The binder covered a surface of enoyl-CoA hydratase made up of strands near the N terminus, a short loop and the faces of neighboring helices. It was a nanobody (VHH) of 113 residues, and both chains are numbered sequentially here, without an antibody numbering scheme. All structures and outcomes came from computation, and none was measured experimentally.

Target sequence: MSTVTTDCLLYTRHSTEGVAEITFNRPTCMNALNLDMAAAFAEAATAAANDPKVRVLVLTGRGTSFMSGGDIHAFHKLLSAPAAERRDHIARLIDFTHQAVTALRRMEKPVIAGIHGTAAGPGIGITLACDLVVASDRAVFQMAYGPLGTTPEAGATHALPRLVGSRRAAELALLDRRLTALEALELGIVNRICPAPMLAEETRCVARKLACGAANASGRTKRLLYLSLEHNFQQQLAAERETFLSAIDSGEFAEGITAFVERRKPFFGQC

Starting nanobody sequence: QVQLVESGGGLVQPGRSLRLSCAASGYDVRDHRNAWYRQAPGKQRELVASILASGSTKYADSVKGRFTISRDNGKNTVYLQMNSLKPEDTAVYYCNVGFLQYWGQGTQVTVSS

Computed backbone of the complex, before any changes:
Amino acid sequence: MSTVTTDCLLYTRHSTEGVAEITFNRPTCMNALNLDMAAAFAEAATAAANDPKVRVLVLTGRGTSFMSGGDIHAFHKLLSAPAAERRDHIARLIDFTHQAVTALRRMEKPVIAGIHGTAAGPGIGITLACDLVVASDRAVFQMAYGPLGTTPEAGATHALPRLVGSRRAAELALLDRRLTALEALELGIVNRICPAPMLAEETRCVARKLACGAANASGRTKRLLYLSLEHNFQQQLAAERETFLSAIDSGEFAEGITAFVERRKPFFGQC
Amino acid sequence: QVQLVESGGGLVQPGRSLRLSCAASGYDVRDHRNAWYRQAPGKQRELVASILASGSTKYADSVKGRFTISRDNGKNTVYLQMNSLKPEDTAVYYCNVGFLQYWGQGTQVTVSS
């Protein structure tokens, strides 16, 4: 296990398990997203994407909440700055956040969020960018942009209607509806809820299960699922054919088939 | 590809100054945490100073008030201005970027009479 830290974000690698963890680390302000955290997040997500020893990425937050929003105090200070400086700072914040969520979506590895406390503003957008979500039964979700006179970020306007449908997305974004964990589960934002004390263990259980799997097959499956949002049916069938055929000469395919015939659990190089 | 090249080290007398430079390529110094570390013989590598994407800086207690980290985004270079040097500052100084654990080769700073 190795941990690289900045003051605002921890990046932990469990190399023997093939799991990396990004932990937001501004607990005294409920992990409000500022420029330095966004830059660190983009760097850590990119590092996880490019590290061949990382099979699964986990996102968590230190303290009582996952991420309660953007750093509104930093925005308040920027109101006194020249317009060009304010615009540059916020554009950089957006660009780092978008780099991070792009890395999460495009990496051919599962990304799991463990959500406790509040996920609001960029917190819900980052949650929506993950492939799987485990939440505390006490977690709450809210877009939270309207009262600040601004619009969503972190890819939320792309992900939200695709997860919950356009009518529900409009309610959440325009009426700023606050969701309980159970409501988020019913809407498909969350895959699983658990008691708050069990969240870390449940999240790690999901991550270890995926890390024990066929890493290349899992990553390619994720890519196919997201390609379907851009493809017509025939384009998607072509992608499926190419992807399946690229796998049949792999050690994962040979092991998976052999283990099935031998009635044993397959071993894919981890666990 | 990320490369970090340190320069500016040398032998100096106590009380004098040196300026270290870290020329970076493969990333923009403006967009990352950049840091200077040092390692004296027989000791662990320790953080000396860091500068974050925001421009915010931090310093080890042993160098506060004497050392200044800065960057020139146009030259893609990070600097460490070391004033009032002491024999205890003798070490190999390394620049580092972010979570990727990229390091330069190091530059020797020796402070002695």
């Amino acid at each position: 296990m190795s941990t690289v830290t900045t003051d605002c974000l921890l990046y932990t690698r469990h190399s023997t398990e093939g799991v990396a963890e990004i932990t937001f680390n501004r607990p005294t302000c409920m992990n409000a997203l500022n420029l330095d955290m966004a830059a660190a997040f983009a760097e850590a997500a990119t590092a996880a994407a490019n590290d061949p020893k990382v099979r699964v990425l986990v996102l968590t937050g230190r303290g009582t909440s996952f991420m309660s929003g953007g750093d509104i105090h930093a925005f308040h200070k920027l109101l006194s700055a020249p317009a060009a400086e304010r615009r540059d700072h916020i554009a950089r914040l957006i660009d780092f956040t978008h780099q991070a969520v792009t890395a999460l979506r495009r990496m051919e590895k599962p990304v799991i969020a463990g959500i406790h406390g509040t996920a609001a503003g960029p917190g819900i957008g980052i949650t929506l960018a993950c492939d799987l979500v485990v939440a505390s039964d006490r977690a709450v979700f809210q877009m939270a942009y309207g009262p600040l006179g601004t619009t969503p970020e972190a890819g939320a306007t792309h992900a939200l209607p695709r997860l919950v449908g356009s009518r529900r997305a409009a309610e959440l974004a325009l009426l700023d509806r606050r969701l309980t964990a159970l409501e988020a589960l019913e809407l498909g934002i969350v895959n699983r809820i658990c008691p708050a004390p069990m969240l870390a263990e449940e999240t790690r259980c999901v991550a270890r299960k995926l890390a024990c799997g066929a890493a290349n097959a899992s990553g390619r499956t994720k890519r196919l699922l997201y390609l379907s949002l851009e493809h017509n049916f025939q384009q998607q069938l072509a992608a499926e054919r190419e992807t399946f055929l690229s796998a049949i000469d792999s050690g994962e395919f040979a092991e998976g088939i052999t283990a099935f015939v031998e009635r044993r659990k397959p071993f894919f190089g981890q666990c | 590809q990320v490369q970090l090249v340190e320069s500016g080290g040398g032998l100096v007398q106590p009380g004098r100054s040196l300026r270290l430079s870290c020329a970076a390529s493969g990333y923009d110094v403006r967009d990352h945490r950049n840091a200077w570390y040092r390692q004296a013989p027989g000791k662990q590598r320790e953080l000396v100073a860091s500068i974050l994407a925001s421009g915010s800086t931090k310093y080890a207690d042993s160098v506060k008030g004497r050392f200044t980290i800065s960057r020139d985004n146009g030259k893609n270079t990070v600097y460490l201005q070391m004033n009032s040097l002491k024999p205890e500052d003798t070490a190999v100084y390394y620049c580092n970027v972010g979570f990727l654990q990229y390091w330069g080769q190091g530059t020797q700073v020796t402070v002695s009479s």

On the target, strand residues V4, T5, T6, L9 and Y11 lay beside a helix bearing L35, D36, A39, A40, E43, A44 and A47. The loop contributed D7, and another helix supplied D88, R92 and F96. In the starting model, the binder's CDR1 reached D88, R92 and F96, its CDR2 sat against D36 and D7, and its CDR3 lay across the strands and E43. Each step mutated the current lead, the best design up to that point, and was compared with it.

## Step 1: V97Y

V97Y, in CDR3, was strongly disfavored by the calculation. The valine had only grazed target E43, whereas the tyrosine packed against it. Binder G98 gained a backbone hydrogen bond to E43 and binder L100 reached target V4, but binder H32 lost its hydrogen bond to E43. The bulky ring may have disturbed the loops around this glutamate, although the contacts hardly account for so large a penalty.

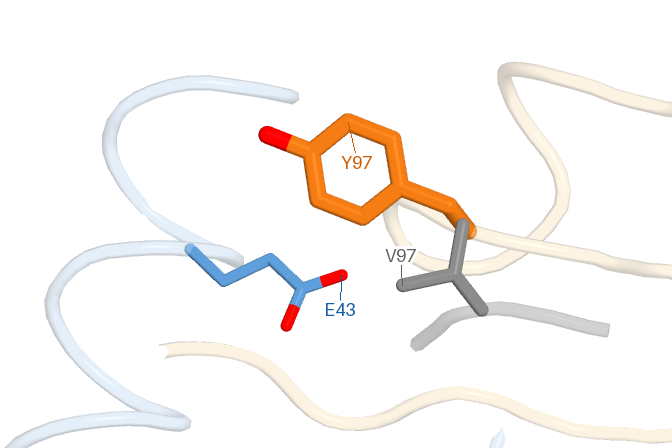
V97Y beside target E43, with the old side chain in gray, the new one in orange and the target in blue. Throughout, dashed lines are the polar contacts of just the one model drawn; only those that persist from model to model count as bonds in the text.

## Step 2: S54N/S56G

The CDR2 pair S54N/S56G was expected to reduce affinity sharply. Binder S54 had hydrogen-bonded to target D36 through both backbone and side chain, while S56 made little contact. The variant could not be placed reliably on the target. Asparagine may have fitted the serine's site poorly, or glycine may have loosened the loop, but the two effects could not be separated.

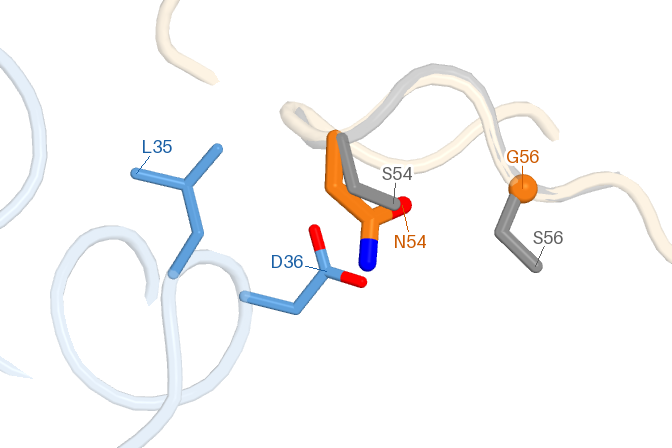
S54N/S56G laid onto the earlier design's pose, near target L35 and D36.

## Step 3: D31N/F99Y

D31N/F99Y, spanning CDR1 and CDR3, underperformed in silico. Neutral N31 still packed on target F96 but lacked the aspartate's salt bridge to target R92. Binder F99 had rested on a broad, largely nonpolar patch between strands and helix. The tyrosine gained target A39 but gave up V4, T5, L9, Y11 and A44, and binder R33 left target T6. Either mutation could have caused the decline.

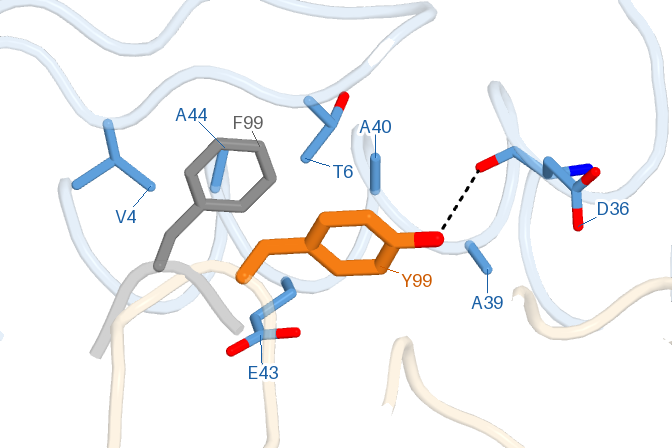
F99Y with target V4, T6, D36, A39, A40, E43 and A44.

## Step 4: R30L

R30L, in CDR1, was predicted to be very harmful. The arginine had formed a salt bridge with target D88 and, despite their like charges, had packed against target R92 and made a backbone hydrogen bond to it. Leucine held no lasting contact, and neighboring D31 lost both R92 and F96. New contacts from binder R33, S54 and S56 did not compensate, suggesting that the long, positive side chain anchored this end of the interface.

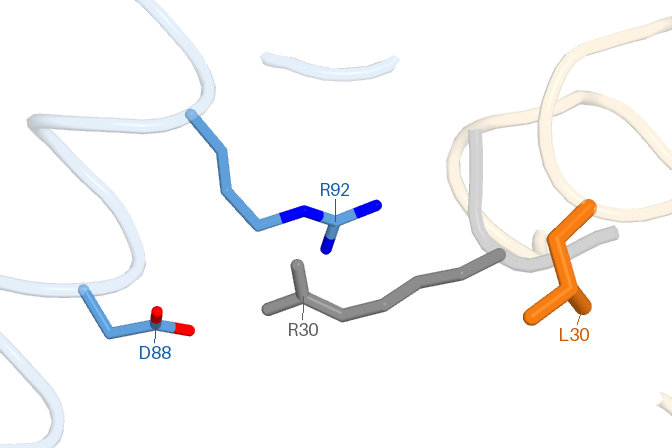
R30L near target D88 and R92.

## Step 5: R30D

The calculation weighed heavily against R30D, which yielded no dependable pose. Aspartate might in principle have paired with target R92, but it was much shorter than arginine and would have repelled target D88. Together with the leucine result, this pointed to a need for both reach and positive charge.

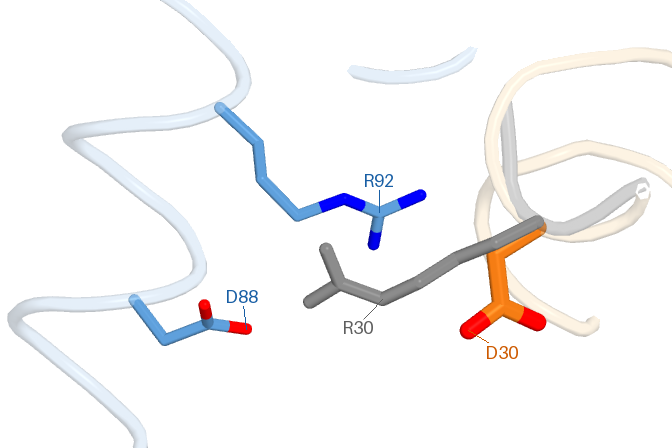
R30D laid onto the earlier design's pose, beside target D88 and R92.

## Step 6: S56R

S56R, in CDR2, left predicted affinity essentially unchanged. Like the serine, the arginine only brushed target D36, and it formed no salt bridge despite the acidic surroundings. The starting design remained the current lead.

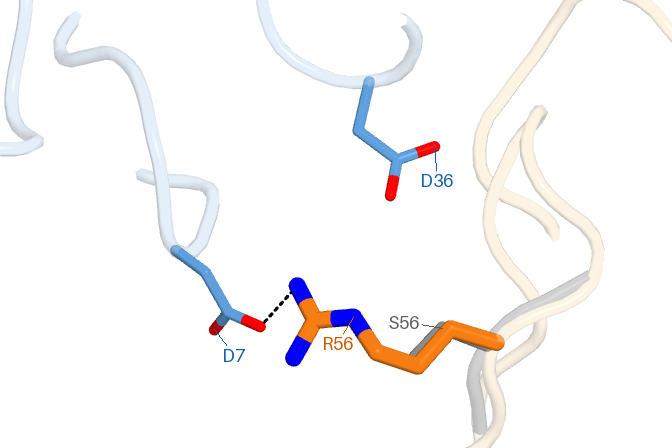
S56R near target D7 and D36.

## Step 7: F99W

F99W was expected to reduce affinity. Tryptophan covered most of the same patch as phenylalanine but lost target T5 and the backbone hydrogen bond to target E43. The larger ring probably could not settle there without displacing the CDR3 backbone.

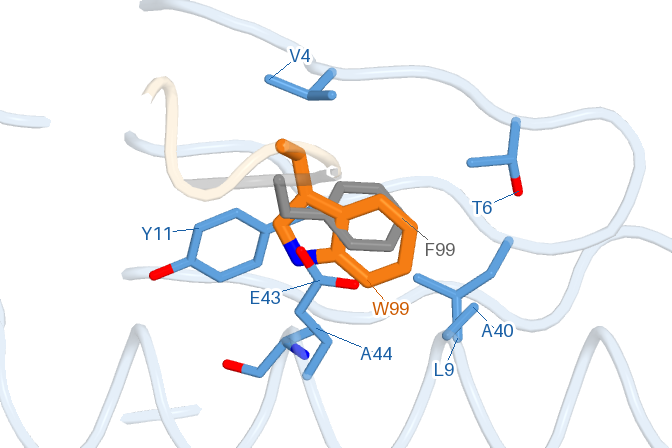
F99W among target V4, T6, L9, Y11, A40, E43 and A44.

## Step 8: G98D/F99Y

G98D/F99Y, in CDR3, underperformed by a wide margin in silico. The glycine had lightly touched target V4 and E43, and the aspartate packed on V4. This time Y99 hydrogen-bonded to target T6 and the backbone of L9, while losing T5 and A44. Placing a negative charge near E43, or removing a flexible glycine, may have outweighed those bonds, but neither mutation was tested alone.

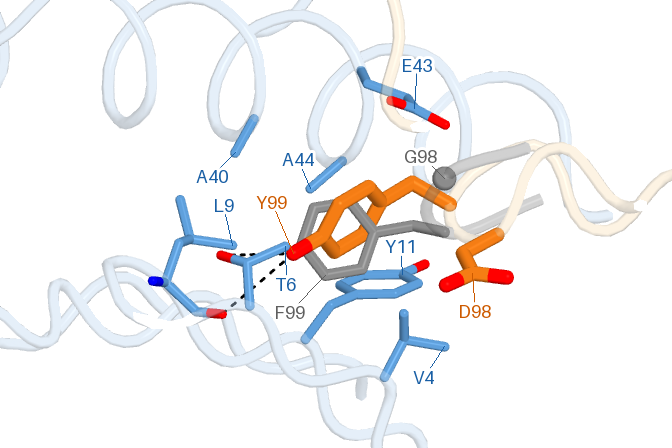
G98D/F99Y with target V4, T6, L9, Y11, A40, E43 and A44.

## Step 9: L52F/S56R

L52F/S56R, in CDR2, was favored by the calculation and became the current lead. Binder L52 had packed only on target D36, whereas phenylalanine extended to T6 and D7. R56 now formed salt bridges with D7 and D36, and binder K58 stopped packing on D7 but remained paired with its charge. Since S56R alone had been neutral, the gain evidently required F52, through its own packing or by positioning the arginine.

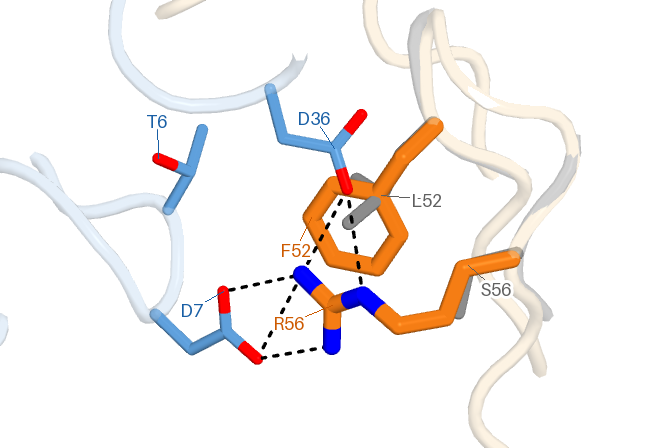
L52F/S56R against target T6, D7 and D36.

## Step 10: Q101L

Q101L, in CDR3, was expected to enhance affinity and was carried forward. In the current lead the glutamine had no persistent contact, but leucine packed on target E43, and adjacent L100 gained target Y11, E43 and A44. Closer nonpolar packing of the loop plausibly offset the losses: binder D31's salt bridge to R92, R33's contact with T6 and F99's contact with Y11.

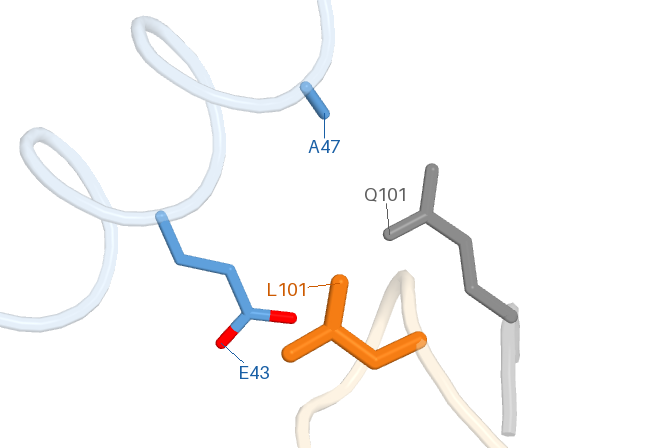
Q101L beside target E43 and A47.

## Step 11: R56D

R56D was predicted to be harmful. It removed the salt bridges to target D7 and D36 and set a negative charge close to D36. Lost attraction and added repulsion both probably contributed, and R56 was retained.

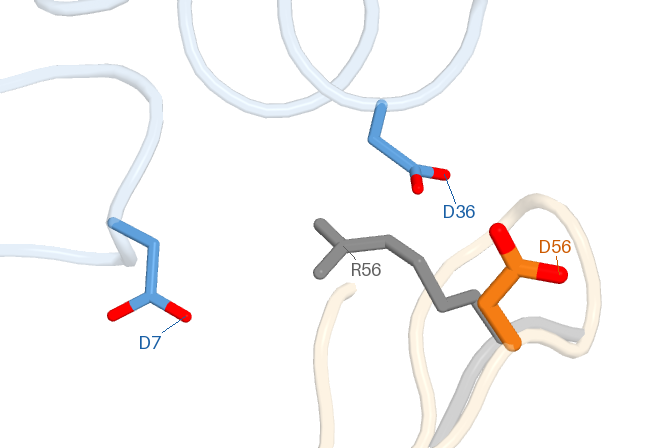
R56D near target D7 and D36.

## Step 12: K58E

With K58E, in CDR2, the design fell far behind the current lead in silico. A salt bridge to target D7 gave way to an encounter between like charges. CDR3 contacts also shifted: F99 gained target Y11 and A44, but L100 lost E43 and A44, and L101 lost E43. Repulsion at D7 may therefore have unsettled the wider interface.

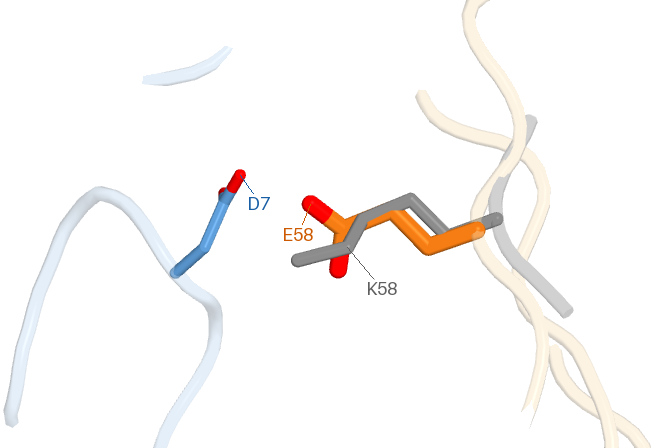
K58E beside target D7.

## Step 13: Y27G

Y27G, in CDR1, outperformed the current lead in silico and replaced it. Neither residue made lasting contact with the target. Elsewhere, binder R33 regained target T6 and F99 regained Y11, while H32 stopped packing on E43. The contacts gave no direct explanation, though glycine may have let CDR1 adopt a more suitable shape.

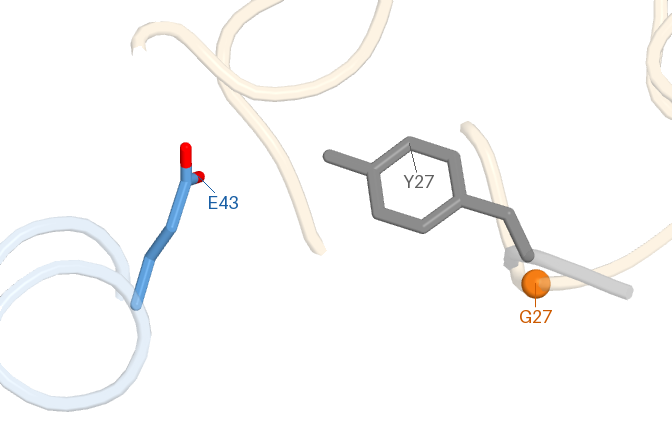
Y27G shown with target E43.

## Step 14: A53Q

A53Q, in CDR2, was predicted to be harmless but no improvement, and it was not kept. Glutamine preserved the alanine's backbone hydrogen bonds to target D36 and R92 and added packing on L35, A39 and F96. Binder H32 lost its hydrogen bond to E43 and R33 lost T6, so gains and losses may have canceled.

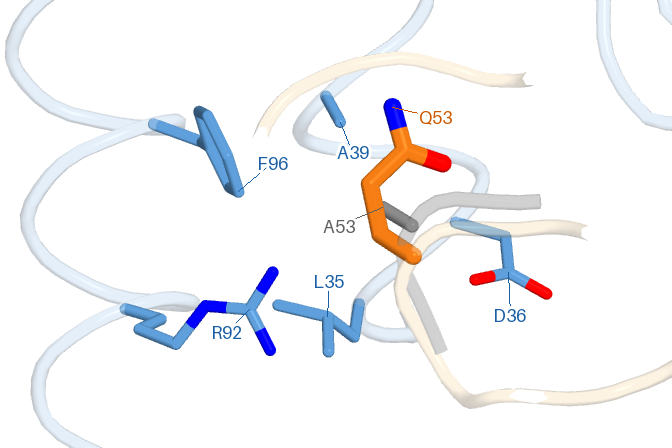
A53Q among target L35, D36, A39, R92 and F96.

## The resulting design

The best design overall carried Y27G/L52F/S56R/Q101L. It far outperformed the starting nanobody in silico, and its interface was modelled with confidence.

Final nanobody sequence: QVQLVESGGGLVQPGRSLRLSCAASGGDVRDHRNAWYRQAPGKQRELVASIFASGRTKYADSVKGRFTISRDNGKNTVYLQMNSLKPEDTAVYYCNVGFLLYWGQGTQVTVSS

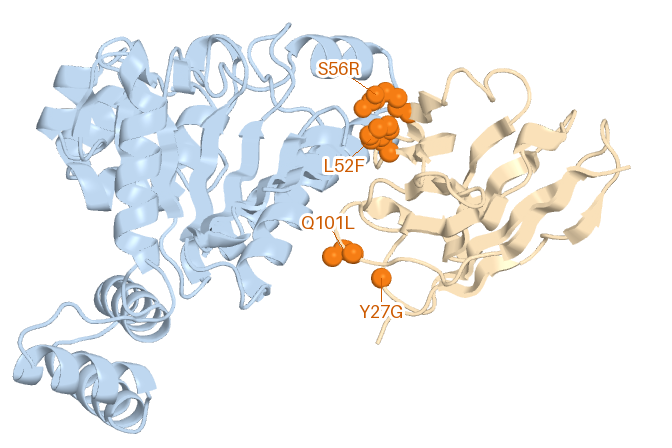
The whole final complex, with the target in pale blue, the binder in pale orange and the side chains that differ from the start as orange spheres.

## What the target asks of a binder

The predictions favored positive side chains opposite the target's aspartates: binder R30 at D88, K58 at D7, and R56 spanning D7 and D36, with aromatic F52 packed alongside. The modelled interface also kept hydrogen bonds to D36 from S54 and the backbone of position 53, where alanine and glutamine served about equally.

On the patch running from target V4 and Y11 to A40 and E43, the calculations preferred phenylalanine at binder position 99, followed by the retained L100 and a leucine at 101. Away from direct contact, they preferred glycine to tyrosine at 27.

The predictions argued against acidic residues at 30, 56 and 58, leucine at 30, tyrosine at 97 and tryptophan at 99. S54N/S56G, D31N/F99Y and G98D/F99Y were disfavored as pairs, with the individual contributions unresolved. Added contacts were not enough in themselves, and the favored mutations all left R30's salt bridge, the hydrogen bonds to D36 and most of F99's packing in place.